Mutating a nanobody against a molybdopterin synthase subunit

Our target is the molybdopterin synthase sulfur carrier subunit from a Euryarchaeota archaeon: MAEQNARVSVSVVAFGPLKDEIAQNQIVILDNNSTIEHLIRILKIEKWLDQGLTVALNGNRCELSSMLEDGDEVALLPPVSGG

Our starting binder is a nanobody of 126 residues: QVQLQESGGGLVQAGGSLRLSCAASGGTSSIEYLAWFRQAPGKAREFAAGILVSRPLTDYEDSVKGRFTISRDNAKNTMYLQMNSLKPEDTAVYYCAATLKGPVIVAGVEESYAYWGKGTQVTVSS

Co-folded model of the target and the binder:
Amino acid sequence: MAEQNARVSVSVVAFGPLKDEIAQNQIVILDNNSTIEHLIRILKIEKWLDQGLTVALNGNRCELSSMLEDGDEVALLPPVSGG
Amino acid sequence: QVQLQESGGGLVQAGGSLRLSCAASGGTSSIEYLAWFRQAPGKAREFAAGILVSRPLTDYEDSVKGRFTISRDNAKNTMYLQMNSLKPEDTAVYYCAATLKGPVIVAGVEESYAYWGKGTQVTVSS
Repeated sequence: MAEQNARVSVSVVAFGPLKDEIAQNQIVILDNNSTIEHLIRILKIEKWLDQGLTVALNGNRCELSSMLEDGDEVALLPPVSGG
Repeated sequence: QVQLQESGGGLVQAGGSLRLSCAASGGTSSIEYLAWFRQAPGKAREFAAGILVSRPLTDYEDSVKGRFTISRDNAKNTMYLQMNSLKPEDTAVYYCAATLKGPVIVAGVEESYAYWGKGTQVTVSS
């Protein structure tokens, strides 16, 4: 039986100047089938994509289309030259 | 409608401990995530700790990690915040907050929380 009521809970860690816009550590609860791109839009940080934001999913760089699973850890890494 | 009632606040010396309770009543089956926020004098209200209802997934603001422990008693619909090694900087009004199932929840964002308690004062003297 598919767990249609199950939602995904992901841990988000924000680095650098992102900490001025969102909490440094927080949990986000999303519908299943959510992607990294959905997470970024929910956090209202999509402007950082144009500025070179790097996203690590469970310690590995990932694509925006990457699917989120329950318990995933997402690190949001702005470019080093940006303050 | 969900109703949240905090208790356990008070005056305590630095280095001491307090345990806060948040009793939930009403339509509590709709709650997905529970959190404590705190508001220090002259500052914005901010996330301190949170816990997922369906399983023991917890999160803590960095300044309280290792000192505060959030827990929940499912049978009593009650959330607890054990606060150890208290510092004067922990002085604040502590609020219990709850989300509903359905909407996206961003645990550190007040807009995610549909229900709020009235708050309980914690004062830590040096």

The site lies mainly on the target's strands, at Arg7 to Ser9, Gln26 to Ile29 and Asp31. Helical Ile42 and Leu43 and loop residues Asn5, Ala6 and Asp70 complete it. Numbering runs sequentially along each chain, with no antibody scheme.

All structures and binding effects here are computed, and only experiments could confirm them. Each round mutates the baseline, our best binder so far. At the outset, the nanobody cannot be placed reliably on the target.

Problem 1. Does Thr58 to Trp, in CDR2, make this a weaker predicted binder? The threonine has no established contacts.

Solution. No, predicted binding is about the same, and we keep Thr58. Even with the large ring, the binder's placement remains uncertain.

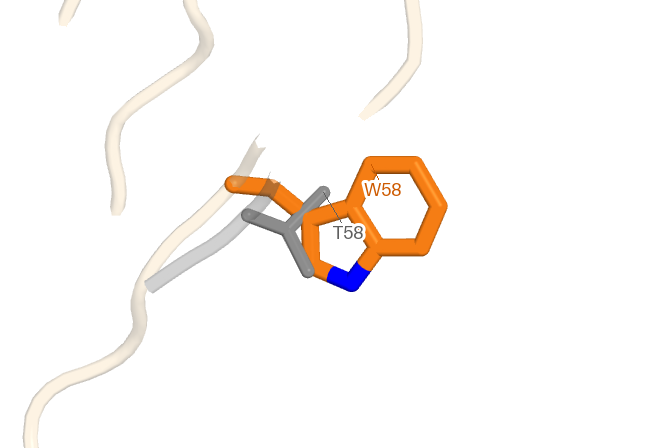
Thr58 to Trp, with the old side chain gray and the new orange; target residues, blue in close-ups, are too distant to be drawn here. These views use one predicted model apiece and draw its polar contacts as dashes; the text counts only contacts that most of the models share.

Problem 2. Asp59 to Gly removes a CDR2 carboxylate with no known partner. Where does the variant stand against the baseline?

Solution. Roughly level in predicted binding, so Asp59 stays. There is no dependable structure to tell us why.

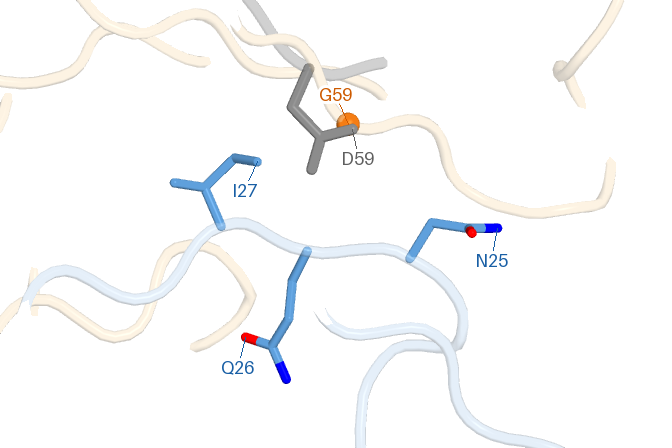
Asp59 to Gly, beside target Asn25, Gln26 and Ile27.

Problem 3. The contacts of Leu57, also in CDR2, are unresolved. Does Leu57 to Gly undermine the baseline?

Solution. Yes, predicted binding falls, and we keep leucine. Placement is still unclear, but glycine may cost hydrophobic surface or loosen the loop.

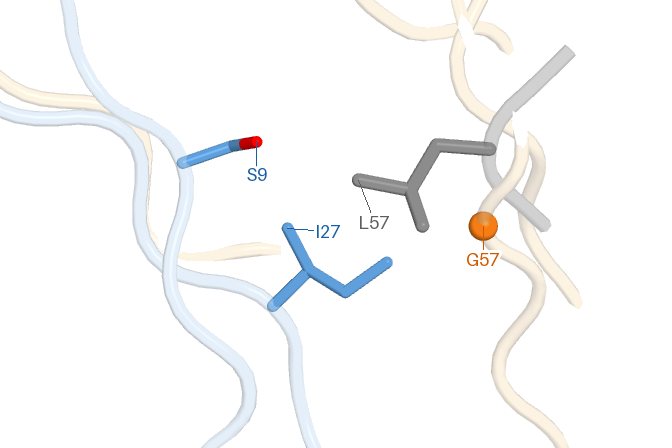
Leu57 to Gly, with target Ser9 and Ile27.

Problem 4. In CDR3, Ile105 has no assignable partner. Does binding survive Ile105 to Gly intact?

Solution. No, it is predicted to weaken, so Ile105 remains. We still cannot read contacts, though isoleucine favors an extended backbone, which flexible glycine may fail to hold.

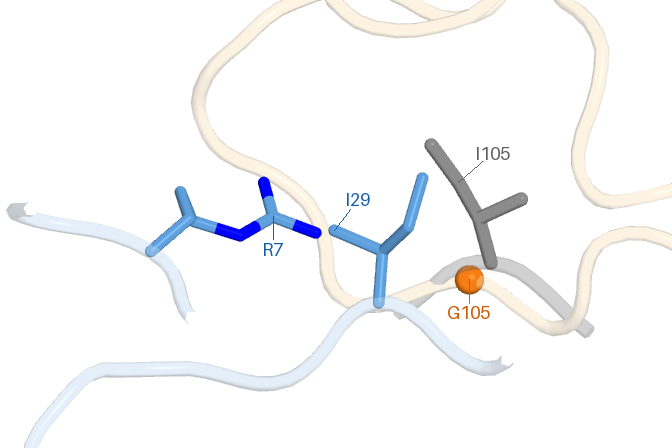
Ile105 to Gly, near target Arg7 and Ile29.

Problem 5. Ala107 to Tyr enlarges a CDR3 residue whose contacts are unknown. Does it make a weaker binder?

Solution. Yes, weaker by prediction, and alanine stays. The complex remains uncertain; perhaps the ring needs more room than this position offers.

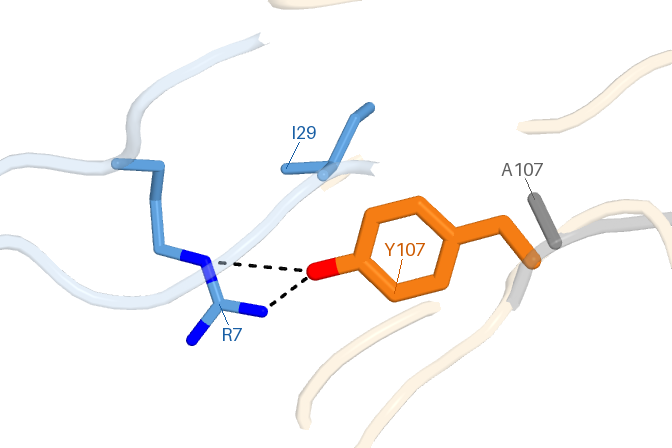
Ala107 to Tyr, with the old binder laid onto the new pose, by target Arg7 and Ile29.

Problem 6. Pro103, in CDR3, likewise lacks defined contacts. Where does Pro103 to Val place us?

Solution. Behind the baseline in predicted binding, so we retain proline. No reliable arrangement emerges, but losing proline's backbone constraint could let the loop slip out of a useful shape.

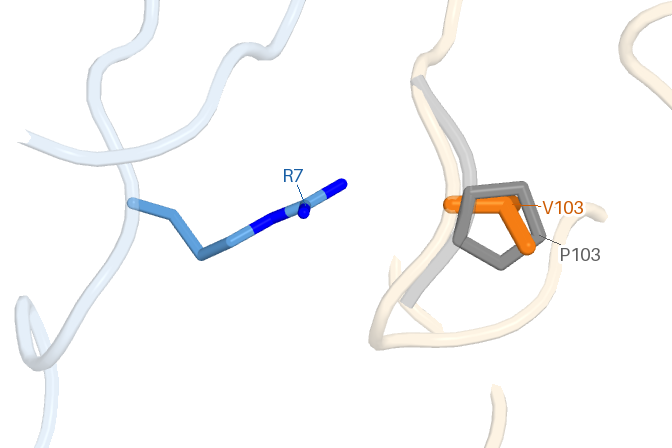
Pro103 to Val, beside target Arg7.

Problem 7. In CDR1, we cannot say what Tyr33 touches. Does Tyr33 to Arg undermine the baseline?

Solution. Yes, computed binding worsens, and Tyr33 stays. With placement unresolved, we can only suspect that an aromatic face serves better than a flexible, charged chain.

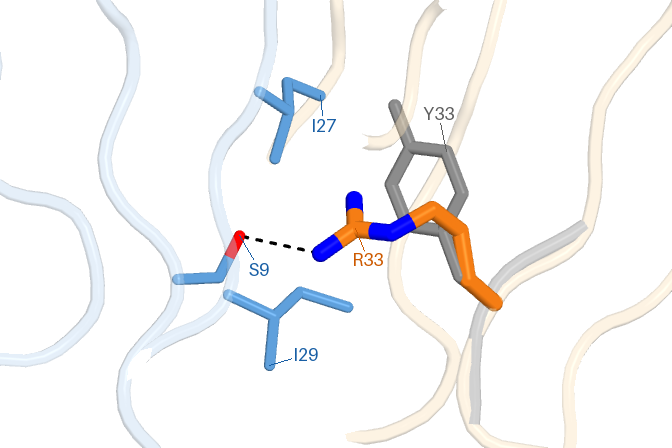
Tyr33 to Arg, with the old binder overlaid on the new pose, near target Ser9, Ile27 and Ile29.

Problem 8. Glu32 to Arg reverses a CDR1 charge with no established partner. Does binding come through intact?

Solution. No, it is expected to weaken, so we keep Glu32. Repulsion from target Arg7 is conceivable, although the structure is too uncertain to show it.

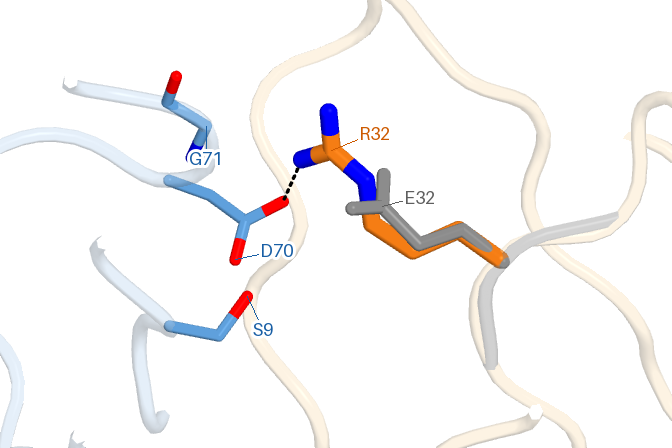
Glu32 to Arg, with the old binder superposed on the new pose, by target Ser9, Asp70 and Gly71.

Problem 9. Val104 is another CDR3 residue without defined contacts. Does Val104 to Tyr make a weaker binder?

Solution. No, a stronger predicted binder, which becomes the baseline. The nanobody now has a credible placement, with Tyr104 against target Ile42. The ring plausibly reaches hydrophobic surface that the shorter valine cannot.

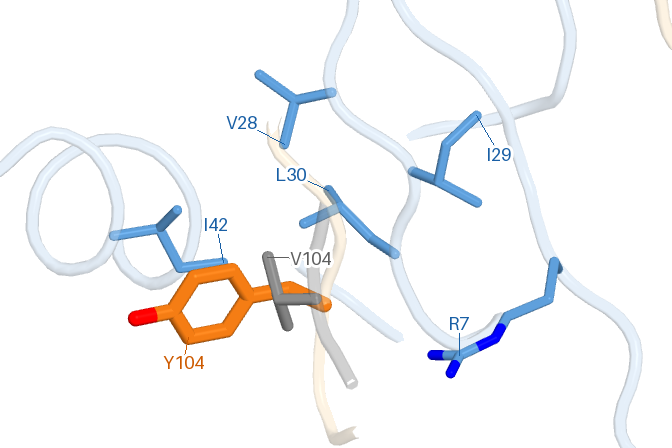
Val104 to Tyr, among target Arg7, Val28, Ile29, Leu30 and Ile42.

Problem 10. In this baseline, the backbone of CDR3 Gly102 hydrogen bonds to target Arg7. Where does Gly102 to Trp stand?

Solution. Far behind in predicted binding, so glycine stays. The binder loses its reliable placement, perhaps because the bulky indole crowds the backbone's approach to Arg7.

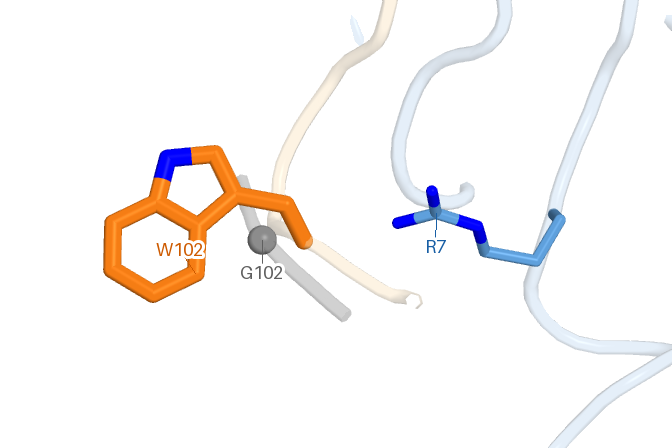
Gly102 to Trp, beside target Arg7.

Problem 11. Gly102 to Asp puts a negative charge where the binder's backbone meets target Arg7. Does it undermine what the baseline does well?

Solution. Yes, predicted binding drops, and we again keep glycine. Placement becomes uncertain despite the opposite charges. Both substitutions suggest that this spot needs glycine's small size or its unusual backbone angles.

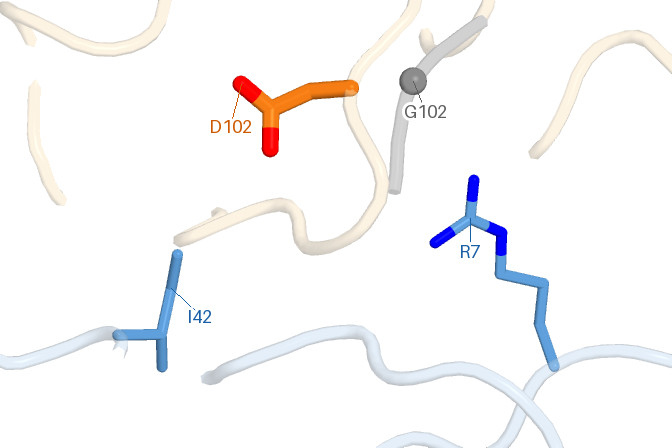
Gly102 to Asp, with target Arg7 and Ile42.

Problem 12. The binder's Tyr104 rests against target Ile42. Does binding survive Tyr104 to Arg intact?

Solution. No, it is predicted to weaken greatly, and Tyr104 remains. The complex is no longer well defined. Arginine has reach and valine is hydrophobic, but tyrosine probably suits Ile42 by combining reach with a nonpolar face.

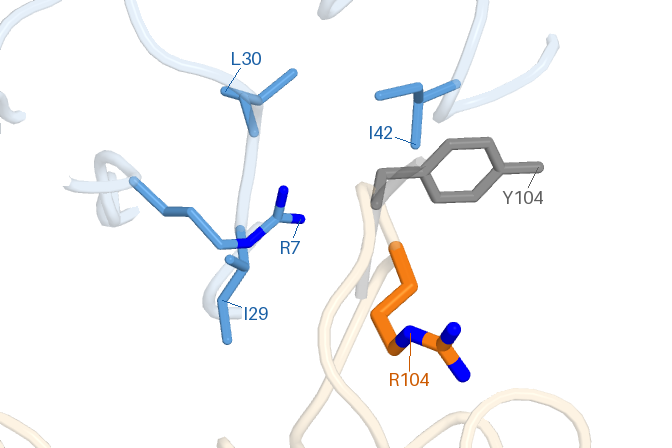
Tyr104 to Arg, near target Arg7, Ile29, Leu30 and Ile42.

Problem 13. Val106, in CDR3, lies against target Val28. Does Val106 to Ile make a weaker binder?

Solution. No, predicted binding strengthens, and we carry Ile106 forward. It only grazes target Gln26, Ile27, Val28 and Ile42, while the binder's Leu57 gains contact with target Val8 and Asp70. The benefit may come from a small resettling across the interface.

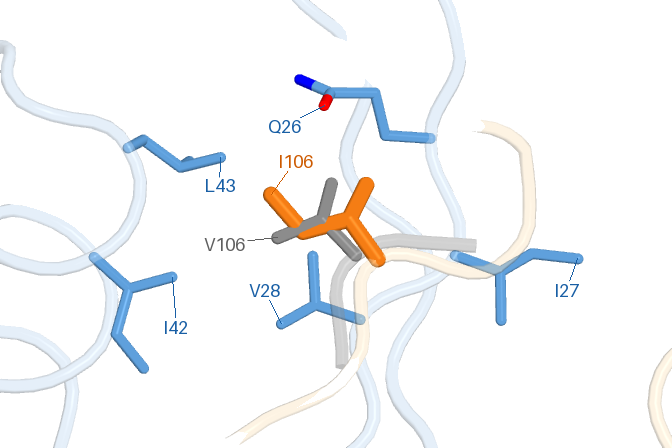
Val106 to Ile, among target Gln26, Ile27, Val28, Ile42 and Leu43.

Problem 14. The binder's Ala107 sits against target Ile27, and their backbones hydrogen bond. Where does Ala107 to Pro leave us?

Solution. About level in predicted binding, so alanine stays. Proline, which has no amide hydrogen, loses the backbone bond but contacts target Ile27 and Ile29. Elsewhere, binder Ile106 settles against target Val28, while binder Leu57 leaves target Asp70. The added packing may offset the losses.

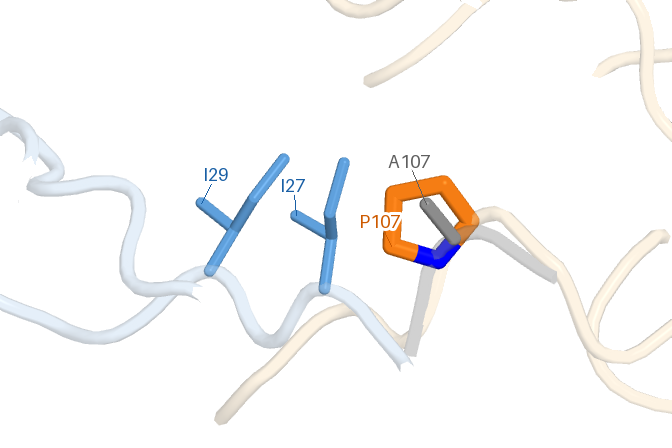
Ala107 to Pro, with target Ile27 and Ile29.

Problem 15. Ala107 to Ser adds a hydroxyl to that same partner of target Ile27. Does it undermine the baseline?

Solution. Yes, predicted binding declines, and we keep Ala107. Serine preserves alanine's contacts and adds a hydrogen bond to Ile27's backbone, but the binder shifts. Its Leu52 trades target Arg7 for Ile29, and its Ile106 gains target Val28 and Leu43. Its Arg55 loses a bond to target Arg7's backbone, and its Leu57 leaves target Val8. The disruption in CDR2 probably outweighs the local gain.

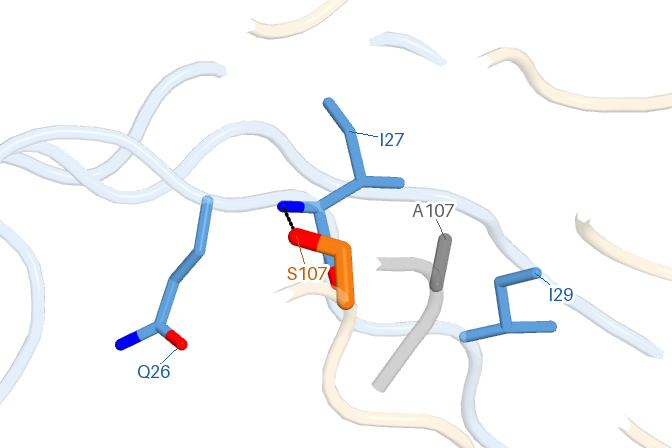
Ala107 to Ser, beside target Gln26, Ile27 and Ile29.

Problem 16. Arg55, in CDR2, hydrogen bonds to the backbone of target Arg7 and forms a salt bridge with target Asp70. Does binding survive Arg55 to Gln intact?

Solution. Yes, and it is predicted to improve, so Gln55 joins the baseline. Glutamine keeps the hydrogen bond and also lies against Arg7, although the salt bridge goes, as does binder Leu57's contact with Asp70. A neutral amide may be an easier neighbor for Arg7 than another positive charge.

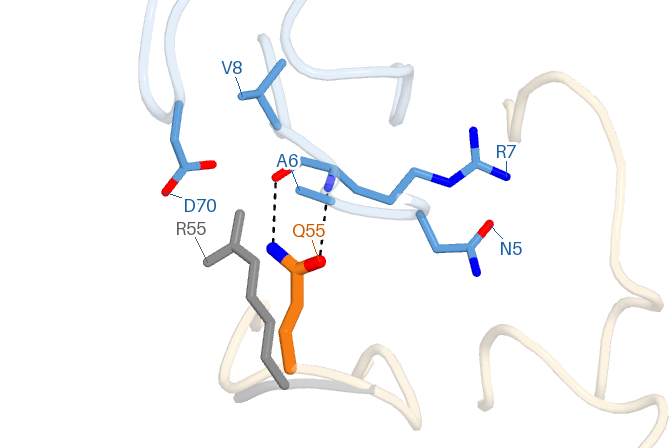
Arg55 to Gln, with target Asn5, Ala6, Arg7, Val8 and Asp70.

Problem 17. The binder's Ile106 now leans on target Ile42. Does Ile106 to Leu make a weaker binder?

Solution. No, predicted binding is essentially unchanged, and Ile106 stays. Leucine contacts target Val28 instead, apparently an even exchange of hydrophobic partners.

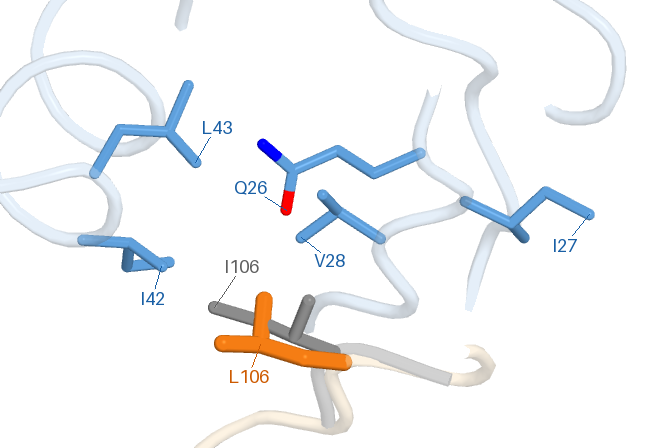
Ile106 to Leu, among target Gln26, Ile27, Val28, Ile42 and Leu43.

The best design combines Arg55 to Gln, Val104 to Tyr and Val106 to Ile, with a confidently modelled interface and far better predicted binding than the start: QVQLQESGGGLVQAGGSLRLSCAASGGTSSIEYLAWFRQAPGKAREFAAGILVSQPLTDYEDSVKGRFTISRDNAKNTMYLQMNSLKPEDTAVYYCAATLKGPYIIAGVEESYAYWGKGTQVTVSS

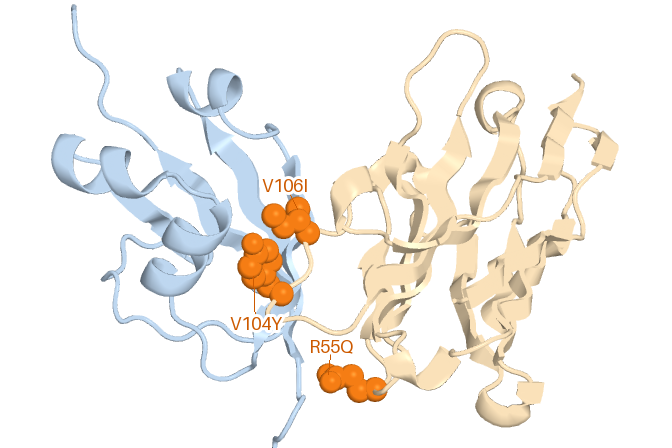
The final complex, with the target pale blue, the binder pale orange and the side chains changed from the start as orange spheres.

What, then, does this target want? The predictions favor a CDR3 that pairs with its strand, with binder Ile105 and Ala107 meeting target Ile29 and Ile27, respectively, through both backbone hydrogen bonds and packing. Position 107 does best small and nonpolar: proline is tolerated, while serine and tyrosine lose ground. Around target Val28 and Ile42, the predictions favor tyrosine at binder position 104 and isoleucine or leucine at 106.

Target Arg7 is the other focus. In the final model it hydrogen bonds to the binder's backbone at Gly102 and Pro103, forms a salt bridge with its Glu32, and touches its Leu52, Gln55 and Leu57. The predictions favor keeping that glycine and proline, an acid at 32, a neutral amide at 55 and a hydrophobic side chain at 57. They also favor the binder's aromatic Tyr33, against target Ile29. The binder's Phe47 and Asp59 touch target Ile27, and Asp59 bonds to target Ser9, but their importance is uncertain: Phe47 is untested, and replacing Asp59 makes little predicted difference in the starting design.

The predictions disfavor arginine at 32, 33, 55 and 104, glycine at 57 and 105, and bulk or charge at 102. Nor do they reward every salt bridge or added hydrogen bond, so weigh each against the fit of the whole interface.